# Shaping a nanobody against a Myxococcales monooxygenase

The target is an antibiotic biosynthesis monooxygenase from Myxococcales.

Target sequence: MYAITIVLAPKPGHEQTLLDACLAVVAASRAEPGNLFFDVLVSDSPREVVFYEAYVDEAAFQAHMAASHTKAWQEAALPSIERSTLRFPAHRSVAPAP

Starting nanobody, numbered sequentially along the chain: QVQLVESGGGLVQAGGSLRLSCAASGFTGPILAMAWYRQAPGKEREWVAAILTAGDVTRYADSVKGRFTISRDNAKNTVYLQMNSLKPEDTAVYYCNVVSRVSRIKAAEYWGQGTQVTVSA

Co-folded model of the target and the binder:
């Protein structure tokens, strides 16, 4: 399992615009063959939006990064982002299975 | 009650055109994205095209680029798929998909019942 957590801090006044852009990409991302789950998490303090995702392997994640809906998200969302962890999103799952 | 009503499907010869419509109603919050998917017999449902309402950003699957155009009428909450230069491999049930915010932080996803497109050789 190739796990992804991307933390996005919106520019002041862009909080709803960023969240809406993230929510808009969920359906297409979940339709990808290698996607295991795709979720959008929120926090009010600090104000953050988090992509919470998993893929069968790294190749599946790279296919997601190349996908047209991901590029559409970048176009819609990047102007609203102040800070992010986009550069280092991937983590390995190491907890015992539930 | 949220409703998605698809129309415009049918039988067409290869090289022909069809225009699909999806009228969306009953939403309590803003529509965030509108999309078309399709499912051919024995195949997984695949994404075809989407429009993100913020900035009217459109994207297409590689298999339909240059032939299909997605558009919307935001006053009527209607999304269209203009399908030109149709090929037999475009034969599928086409589904409308809408993502709408239902509260400050929650969204919901809705699917139409589908409309059949059949492209004969």
């Amino acid at each position: 399992m190739y796990a992804i957590t991307i933390v996005l801090a919106p520019k002041p006044g862009h909080e709803q615009t960023l969240l809406d852009a993230c929510l808009a990409v969920v359906a297409a991302s979940r339709a990808e063959p290698g996607n295991l789950f795709f979720d959008v998490l929120v926090s009010d303090s600090p104000r953050e939006v988090v992509f919470y995702e998993a893929y069968v392997d790294e190749a599946a994640f790279q296919a997601h990064m190349a996908a047209s809906h991901t590029k559409a998200w970048q176009e819609a969302a990047l102007p609203s982002i102040e800070r992010s962890t986009l550069r280092f999103p991937a983590h390995r799952s190491v907890a015992p299975a539930p | 009650q949220v409703q998605l009503v698809e129309s415009g499907g049918g039988l067409v010869q290869a090289g022909g055109s069809l225009r699909l419509s999806c009228a969306a109603s009953g939403f309590t919050g803003p529509i965030l994205a509108m999309a078309w998917y399709r499912q051919a017999p024995g195949k997984e449902r695949e994404w075809v095209a989407a429009i993100l309402t913020a900035g009217d950003v459109t994207r297409y699957a590689d298999s339909v680029k240059g032939r299909f155009t997605i558009s919307r009428d935001n006053a009527k909450n209607t999304v269209y798929l203009q399908m030109n230069s149709l090929k037999p491999e475009d034969t599928a049930v086409y589904y409308c998909n809408v993502v709408s915010r239902v509260s400050r932080i929650k969204a919901a996803e809705y699917w139409g019942q589908g409309t059949q497109v059949t492209v004969s050789a």

Nothing here was measured: every structure and outcome comes from a structure prediction model.

## 1. What do Leu32→Tyr in the binder's CDR1 loop and Leu52→Ile in CDR2 do?

Result: A large predicted loss, so the starting design remains the incumbent. Its Leu32 rests on target Asp20, Leu23 and Ala24, and its Leu52 on target Ala24 and Ala72. The model cannot place the variant confidently. A bulky ring or a branch near the backbone may fit these helical surfaces poorly.

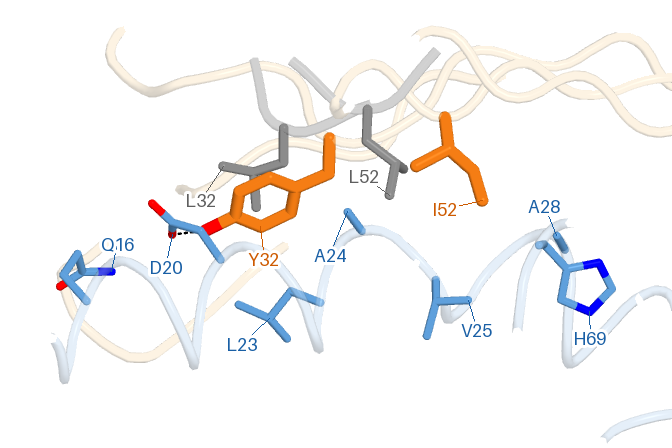
Leu32→Tyr and Leu52→Ile near target Asp20, Leu23 and Ala24, with old side chains gray, new ones orange and target residues blue. Dashes in these pictures mark polar contacts in a single prediction; the description keeps to bonds found in a majority of the models.

## 2. How does the binder fare with Leu52→Val and, in CDR3, Arg101→Ile?

Result: It ranks worse, and the incumbent stays. No reliable pose emerges. Valine shortens the side chain facing target Ala24 and Ala72, while isoleucine cannot reproduce Arg101's salt bridge to target Asp20. Losing that charge pair is a plausible cause, though the swaps are not separated.

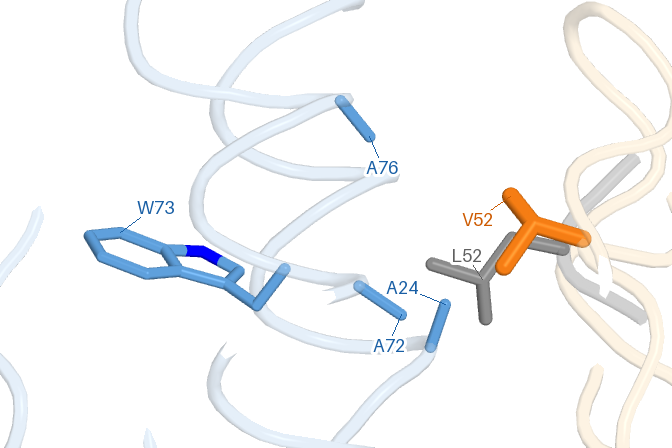
Leu52→Val near target Ala24 and Ala72, with the variant overlaid on the earlier pose.

## 3. What follows from Asn97→Tyr and Ile105→Val, both in CDR3?

Result: The pair is predicted to be harmless but no help, and is not kept. Binder position 97 only grazes target Ala27 with either residue. The shorter Val105 holds target Leu19 but loses Val42. Elsewhere, binder Val57 gains contact with target Ala76, while binder Ala33 leaves target Ala24 and binder Tyr37 loses its hydrogen bonds to the target backbone. The contacts do not explain why these losses cost so little.

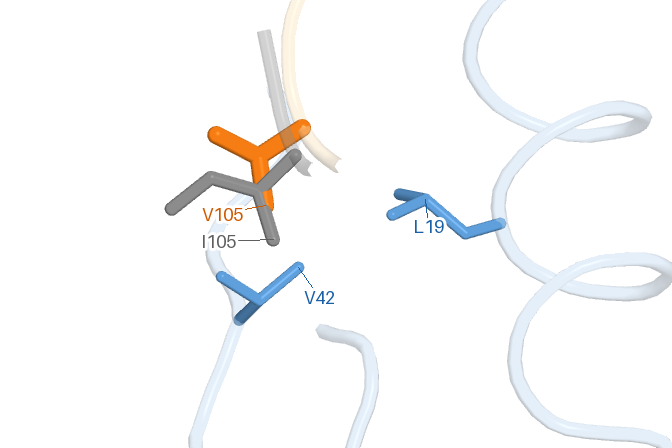
Ile105→Val beside target Leu19 and Val42.

## 4. What comes of Leu32→Ile with Arg104→Pro and Ile105→Gly in CDR3?

Result: The variant is less likely to bind, by the model, and is set aside. Its placement is uncertain. In the incumbent, Arg104 pairs with target Asp44 and hydrogen-bonds through its backbone to target Gln16. Proline has neither a charge nor a backbone NH, and glycine has no side chain to cover target Leu19 and Val42. These swaps may undermine the loop, although Ile32 could also contribute.

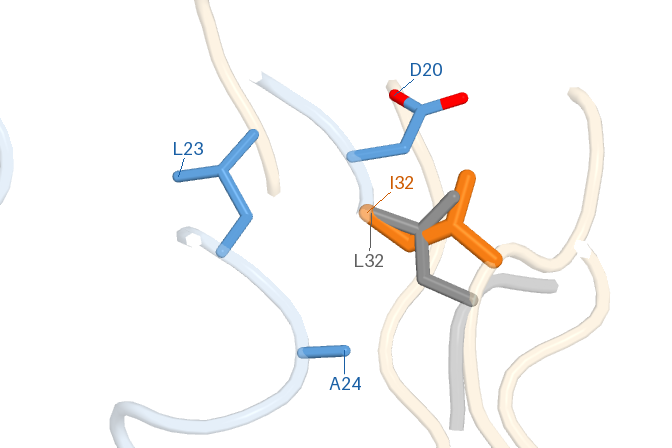
Leu32→Ile beside target Asp20, Leu23 and Ala24.

## 5. What is the effect of Arg59→Lys in CDR2 with Arg104→Tyr?

Result: This variant is inferior by the score, so the incumbent stands. Binder Arg59 hydrogen-bonds to the backbone of target Ser68, lies against Ala72 and forms a salt bridge with Glu75. Lysine keeps the charge with fewer hydrogen-bond donors, and Tyr104 gives up the charge facing target Asp44. Without a dependable pose, neither swap can be singled out.

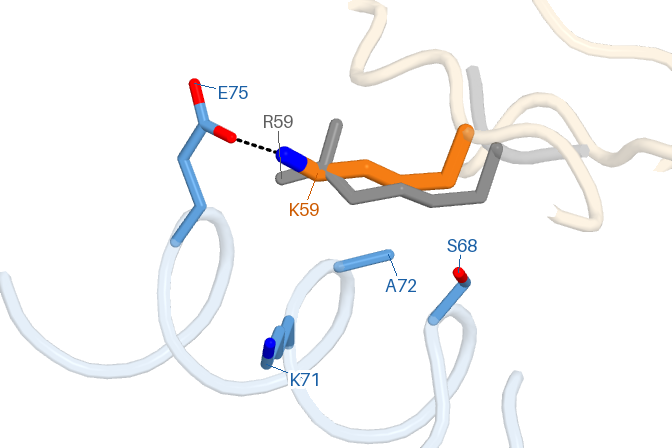
Arg59→Lys among target Ser68, Lys71, Ala72 and Glu75.

## 6. Where do Leu32→Ala, Arg59→Gln and Ile105→Phe lead?

Result: To a large predicted gain, and all three swaps enter the new incumbent. The binder shifts on the target. Its Ala32 touches only target Asp20. Gln59 gives up target Ser68 and Glu75 but packs against Ala72 and hydrogen-bonds to its backbone. Phe105 leaves target Leu19 and lies against Val42 and Asp44.

Binder Leu52 also moves from target Ala24 and Ala72 to Ala21, while framework Tyr37 trades its hydrogen bond to target Ala27 for packing on Ala27 and Ala28. Smaller side chains at 32 and 59 may allow a better seating, but the credit belongs to the trio.

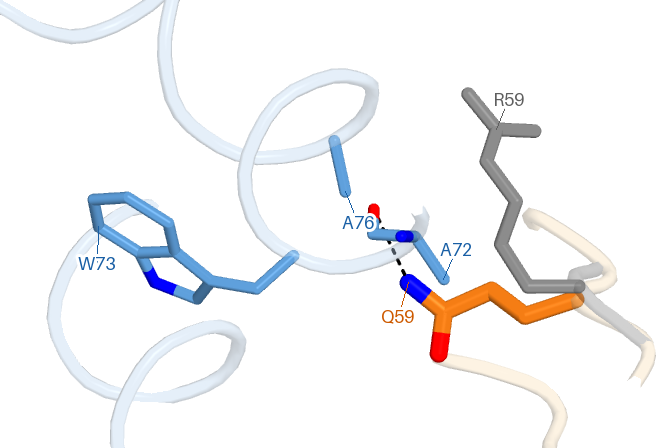
Arg59→Gln near target Ala72, Trp73 and Ala76, with the old binder overlaid on the new pose.

## 7. How do Leu52→Tyr and Phe105→Leu compare with the incumbent?

Result: They rank far worse and are dropped. The model finds no convincing arrangement. Binder Leu52 sits against target Ala21, where a tyrosine ring may lack room, and leucine at 105 removes the flat ring lying on target Val42 and Asp44. Either could be responsible.

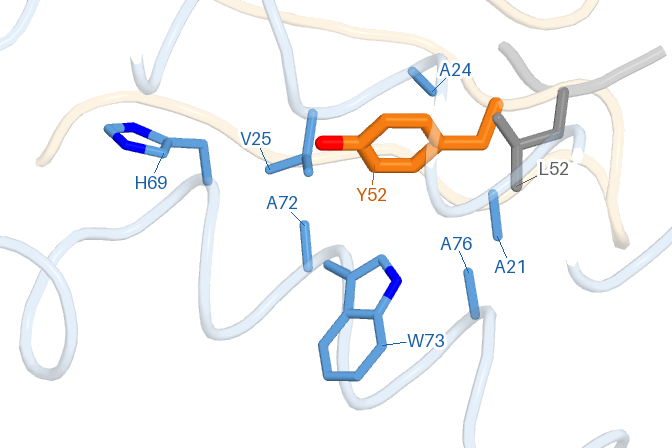
Leu52→Tyr near target Ala21, Ala24 and Ala72.

## 8. What happens when Leu52→Val accompanies Gln59→Met?

Result: The variant is superior by the score and becomes the incumbent. Binder Val52 touches target Asp20 as well as Ala21. Met59 has no hydrogen bond to target Ala72 but spans Ala72 and Ala76, a patch of methyl groups that should suit its flexible, nonpolar chain.

Binder Trp47, Ala54 and Val57 gain contacts with target Ala72, Thr17 and Ala76, respectively. Binder Tyr37 loses target Ala27, and binder Asp62 loses a hydrogen bond to target Ser68. Val52 also appeared in variant 2, so its value may depend on the pose or the accompanying swap.

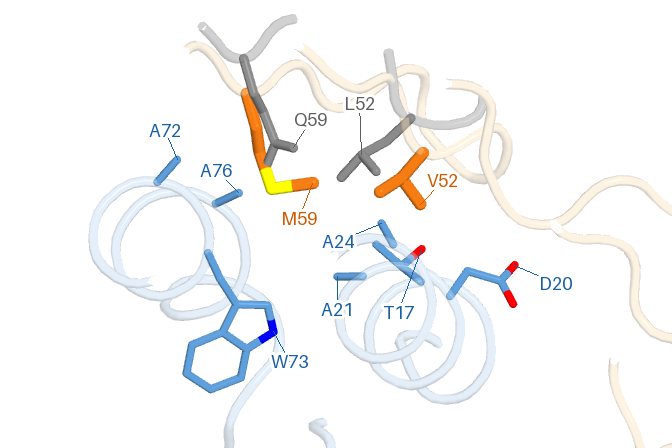
Gln59→Met and Leu52→Val near target Asp20, Ala21, Ala72 and Ala76.

## 9. What do Val52→Arg, Phe105→Ile and, in CDR3, Glu109→Leu bring?

Result: A large predicted loss leaves the incumbent in place. No trustworthy pose is found. Arginine could in principle pair with target Asp20, but may be too long for the space Val52 fills. Ile105 removes the ring on target Val42. Binder Glu109 only brushes target Ala27, so its swap is a less obvious suspect.

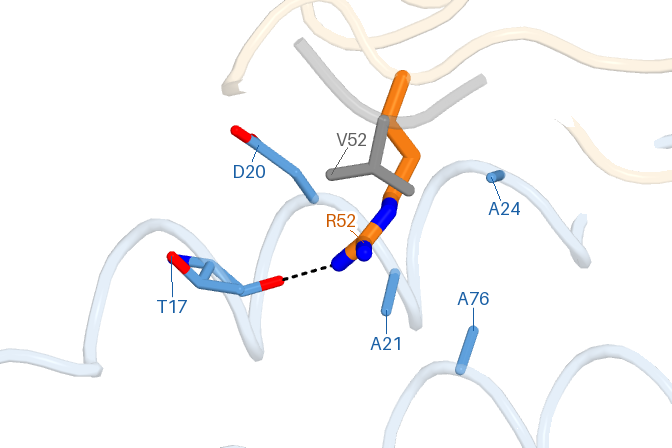
Val52→Arg near target Thr17, Asp20 and Ala21.

## 10. How does CDR3 respond to Arg101→Leu and Arg104→Gln?

Result: The binder is much less likely to bind, by the model, and both arginines stay. Arg101 hydrogen-bonds to target Gln16 and forms a salt bridge with Asp20, whereas leucine merely skims these residues and Leu23. Gln104 loses the salt bridge to target Asp44 and finds no stable partner. Binder Phe105 also slips off target Val42. Removing both positive charges seems to loosen the loop from this acidic surface.

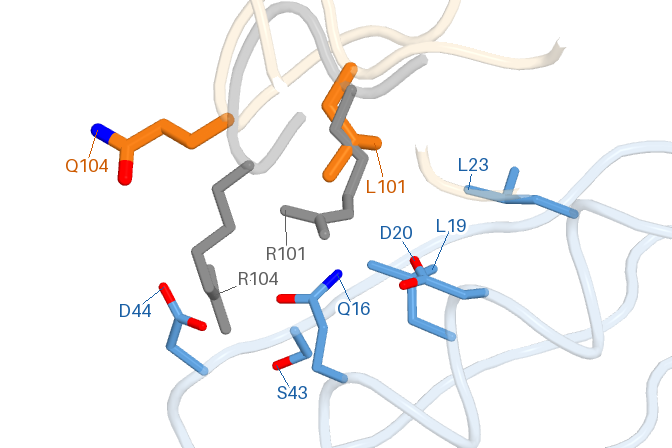
Arg101→Leu and Arg104→Gln near target Gln16, Asp20 and Asp44.

## 11. What about Ala32→Val and Ala33→Glu in CDR1?

Result: The pair is predicted to be very harmful and is rejected. The binder's alanines lie against target Asp20 and Ala24, respectively, and the variant has no well-defined pose. Both swaps add bulk where the fit is probably close, and glutamate may also be repelled by target Asp20.

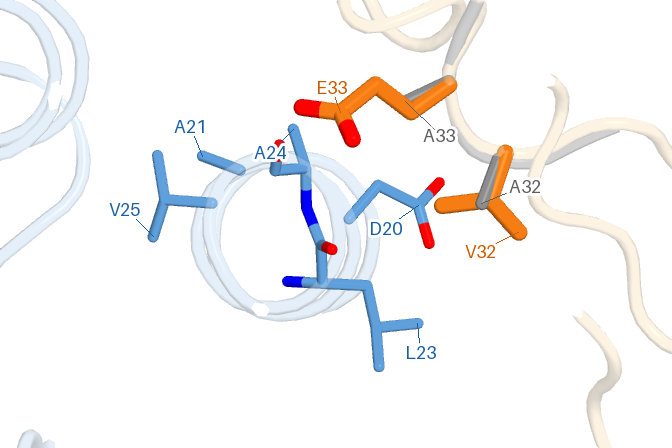
Ala32→Val and Ala33→Glu near target Asp20 and Ala24, with the variant overlaid on the earlier pose.

## 12. How does Ala32→Leu work out alongside Val99→Phe in CDR3?

Result: It ranks far worse, so the incumbent is unchanged. The model cannot settle on a placement. Binder Ala32 meets target Asp20 and binder Val99 meets target Leu23, on the same helix. Leucine was accommodated in the starting pose, but the shifted pose may lack room for it, for phenylalanine, or for both.

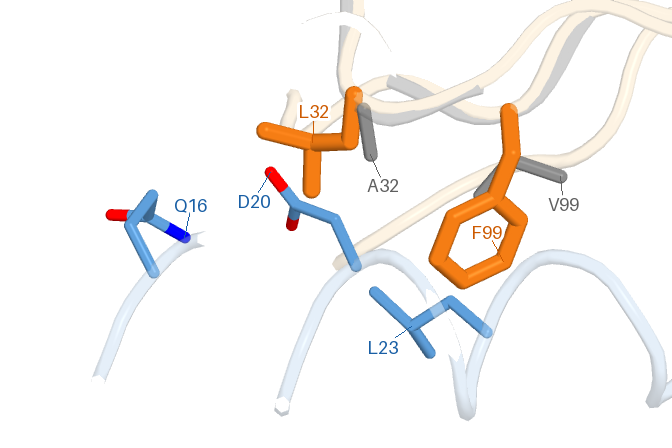
Ala32→Leu and Val99→Phe near target Asp20 and Leu23, with the variant overlaid on the earlier pose.

## 13. What changes with Met59→Gly and Arg101→His?

Result: There is a predicted loss, and neither swap is kept. Binder Gly59 scarcely reaches target Ala72 and loses Ala76. His101 hydrogen-bonds to target Gln16 and Asp20 and touches Leu19, but this mostly neutral residue forms no salt bridge. The bridge from binder Asp62 to target Lys71 also disappears. The histidine's contacts apparently fail to offset the lost packing and charge pairs.

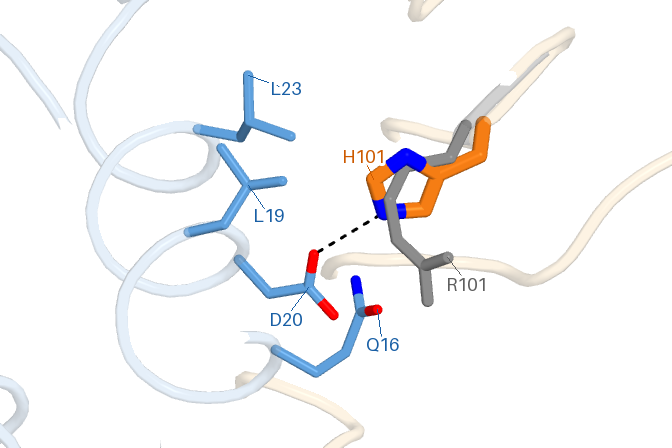
Arg101→His among target Gln16, Leu19, Asp20 and Leu23.

## 14. What do Ala54→Gly in CDR2, Met59→Arg and Arg104→Ser do together?

Result: They are far inferior by the score and are discarded. The pose is unresolved. Glycine removes the binder methyl group touching target Gln16 and Thr17, and serine cannot form the salt bridge to target Asp44. Arg59 paired with target Glu75 in the starting design, but may be ill suited to the Ala72 and Ala76 patch that methionine now covers.

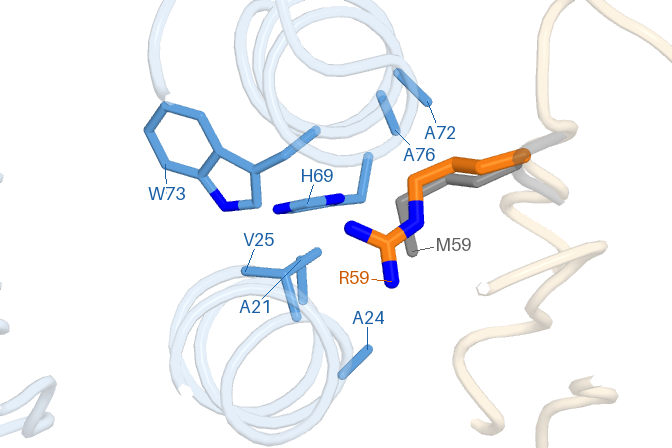
Met59→Arg near target Ala72, Trp73 and Ala76, with the variant overlaid on the earlier pose.

## 15. How do Arg104→His and Phe105→Tyr perform?

Result: The variant ranks about level with the incumbent, which is retained. Binder His104 makes no lasting target contact, and Tyr105 only grazes target Asp44 instead of packing on Val42. The contacts do not account for the even outcome, but it suggests that the salt bridge from binder Arg104 to target Asp44 can be dispensable.

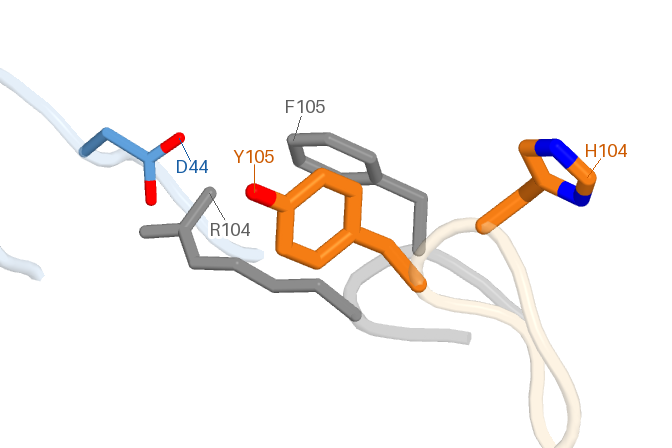
Arg104→His and Phe105→Tyr near target Asp44, with the old binder overlaid on the new pose.

## 16. What is the outcome of Met59→Ser and Arg104→Gly?

Result: A large predicted loss, and the incumbent holds. Binder Ser59 keeps target Ala72 but falls short of Ala76, and Gly104 has no steady partner. Binder Asp62 loses its salt bridge to target Lys71, and binder Arg101 its hydrogen bond to target Gln16. Since variant 15 tolerates losing Arg104, the reduced packing at 59 or glycine's added flexibility may matter more than the missing charge.

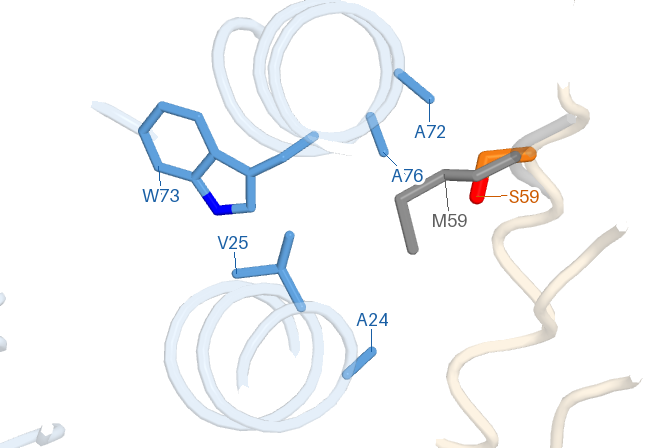
Met59→Ser near target Ala72, Trp73 and Ala76.

## Which design comes out on top?

Variant 8 is the overall best, with a confidently modelled interface and a large predicted gain over the start. It carries Leu32→Ala, Leu52→Val, Arg59→Met and Ile105→Phe.

Final sequence: QVQLVESGGGLVQAGGSLRLSCAASGFTGPIAAMAWYRQAPGKEREWVAAIVTAGDVTMYADSVKGRFTISRDNAKNTVYLQMNSLKPEDTAVYYCNVVSRVSRFKAAEYWGQGTQVTVSA

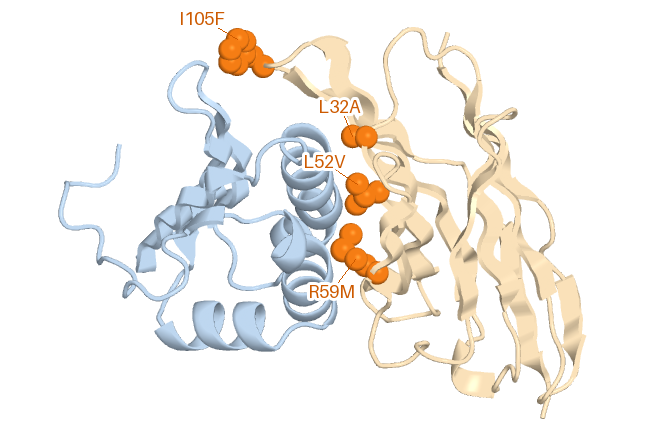
The whole final complex, with the target pale blue, the binder pale orange and side chains that differ from the start as orange spheres.

## What does this target want from a binder?

Every variant combines swaps, so preferences at single positions are inferences. Against the target helix bearing Asp20, Leu23 and Ala24, the predictions favor compact binder side chains: Ala32, Ala33, Val52, Ala54, Val99 and Ala107. Over target Ala72 and Ala76 they favor nonpolar cover from binder Met59 and Val57.

In CDR3, they favor a long positive side chain at 101, reaching target Gln16 and Asp20, and an aromatic ring at 105, with phenylalanine resting on target Val42. Binder Arg104 pairs with target Asp44, though histidine is tolerated alongside Tyr105.

The framework carries part of the modelled interface too. Binder Tyr37 and Trp47 pack on target Ala28, with Trp47 extending to Ser68, His69 and Ala72. Binder Asp62 and Lys65 pair with target Lys71 and Glu75.

In the final pose, the predictions argue against adding bulk at binder positions 32, 33, 52 and 99, shrinking 59 to serine or glycine, making 105 aliphatic, or removing the positive charge at 101.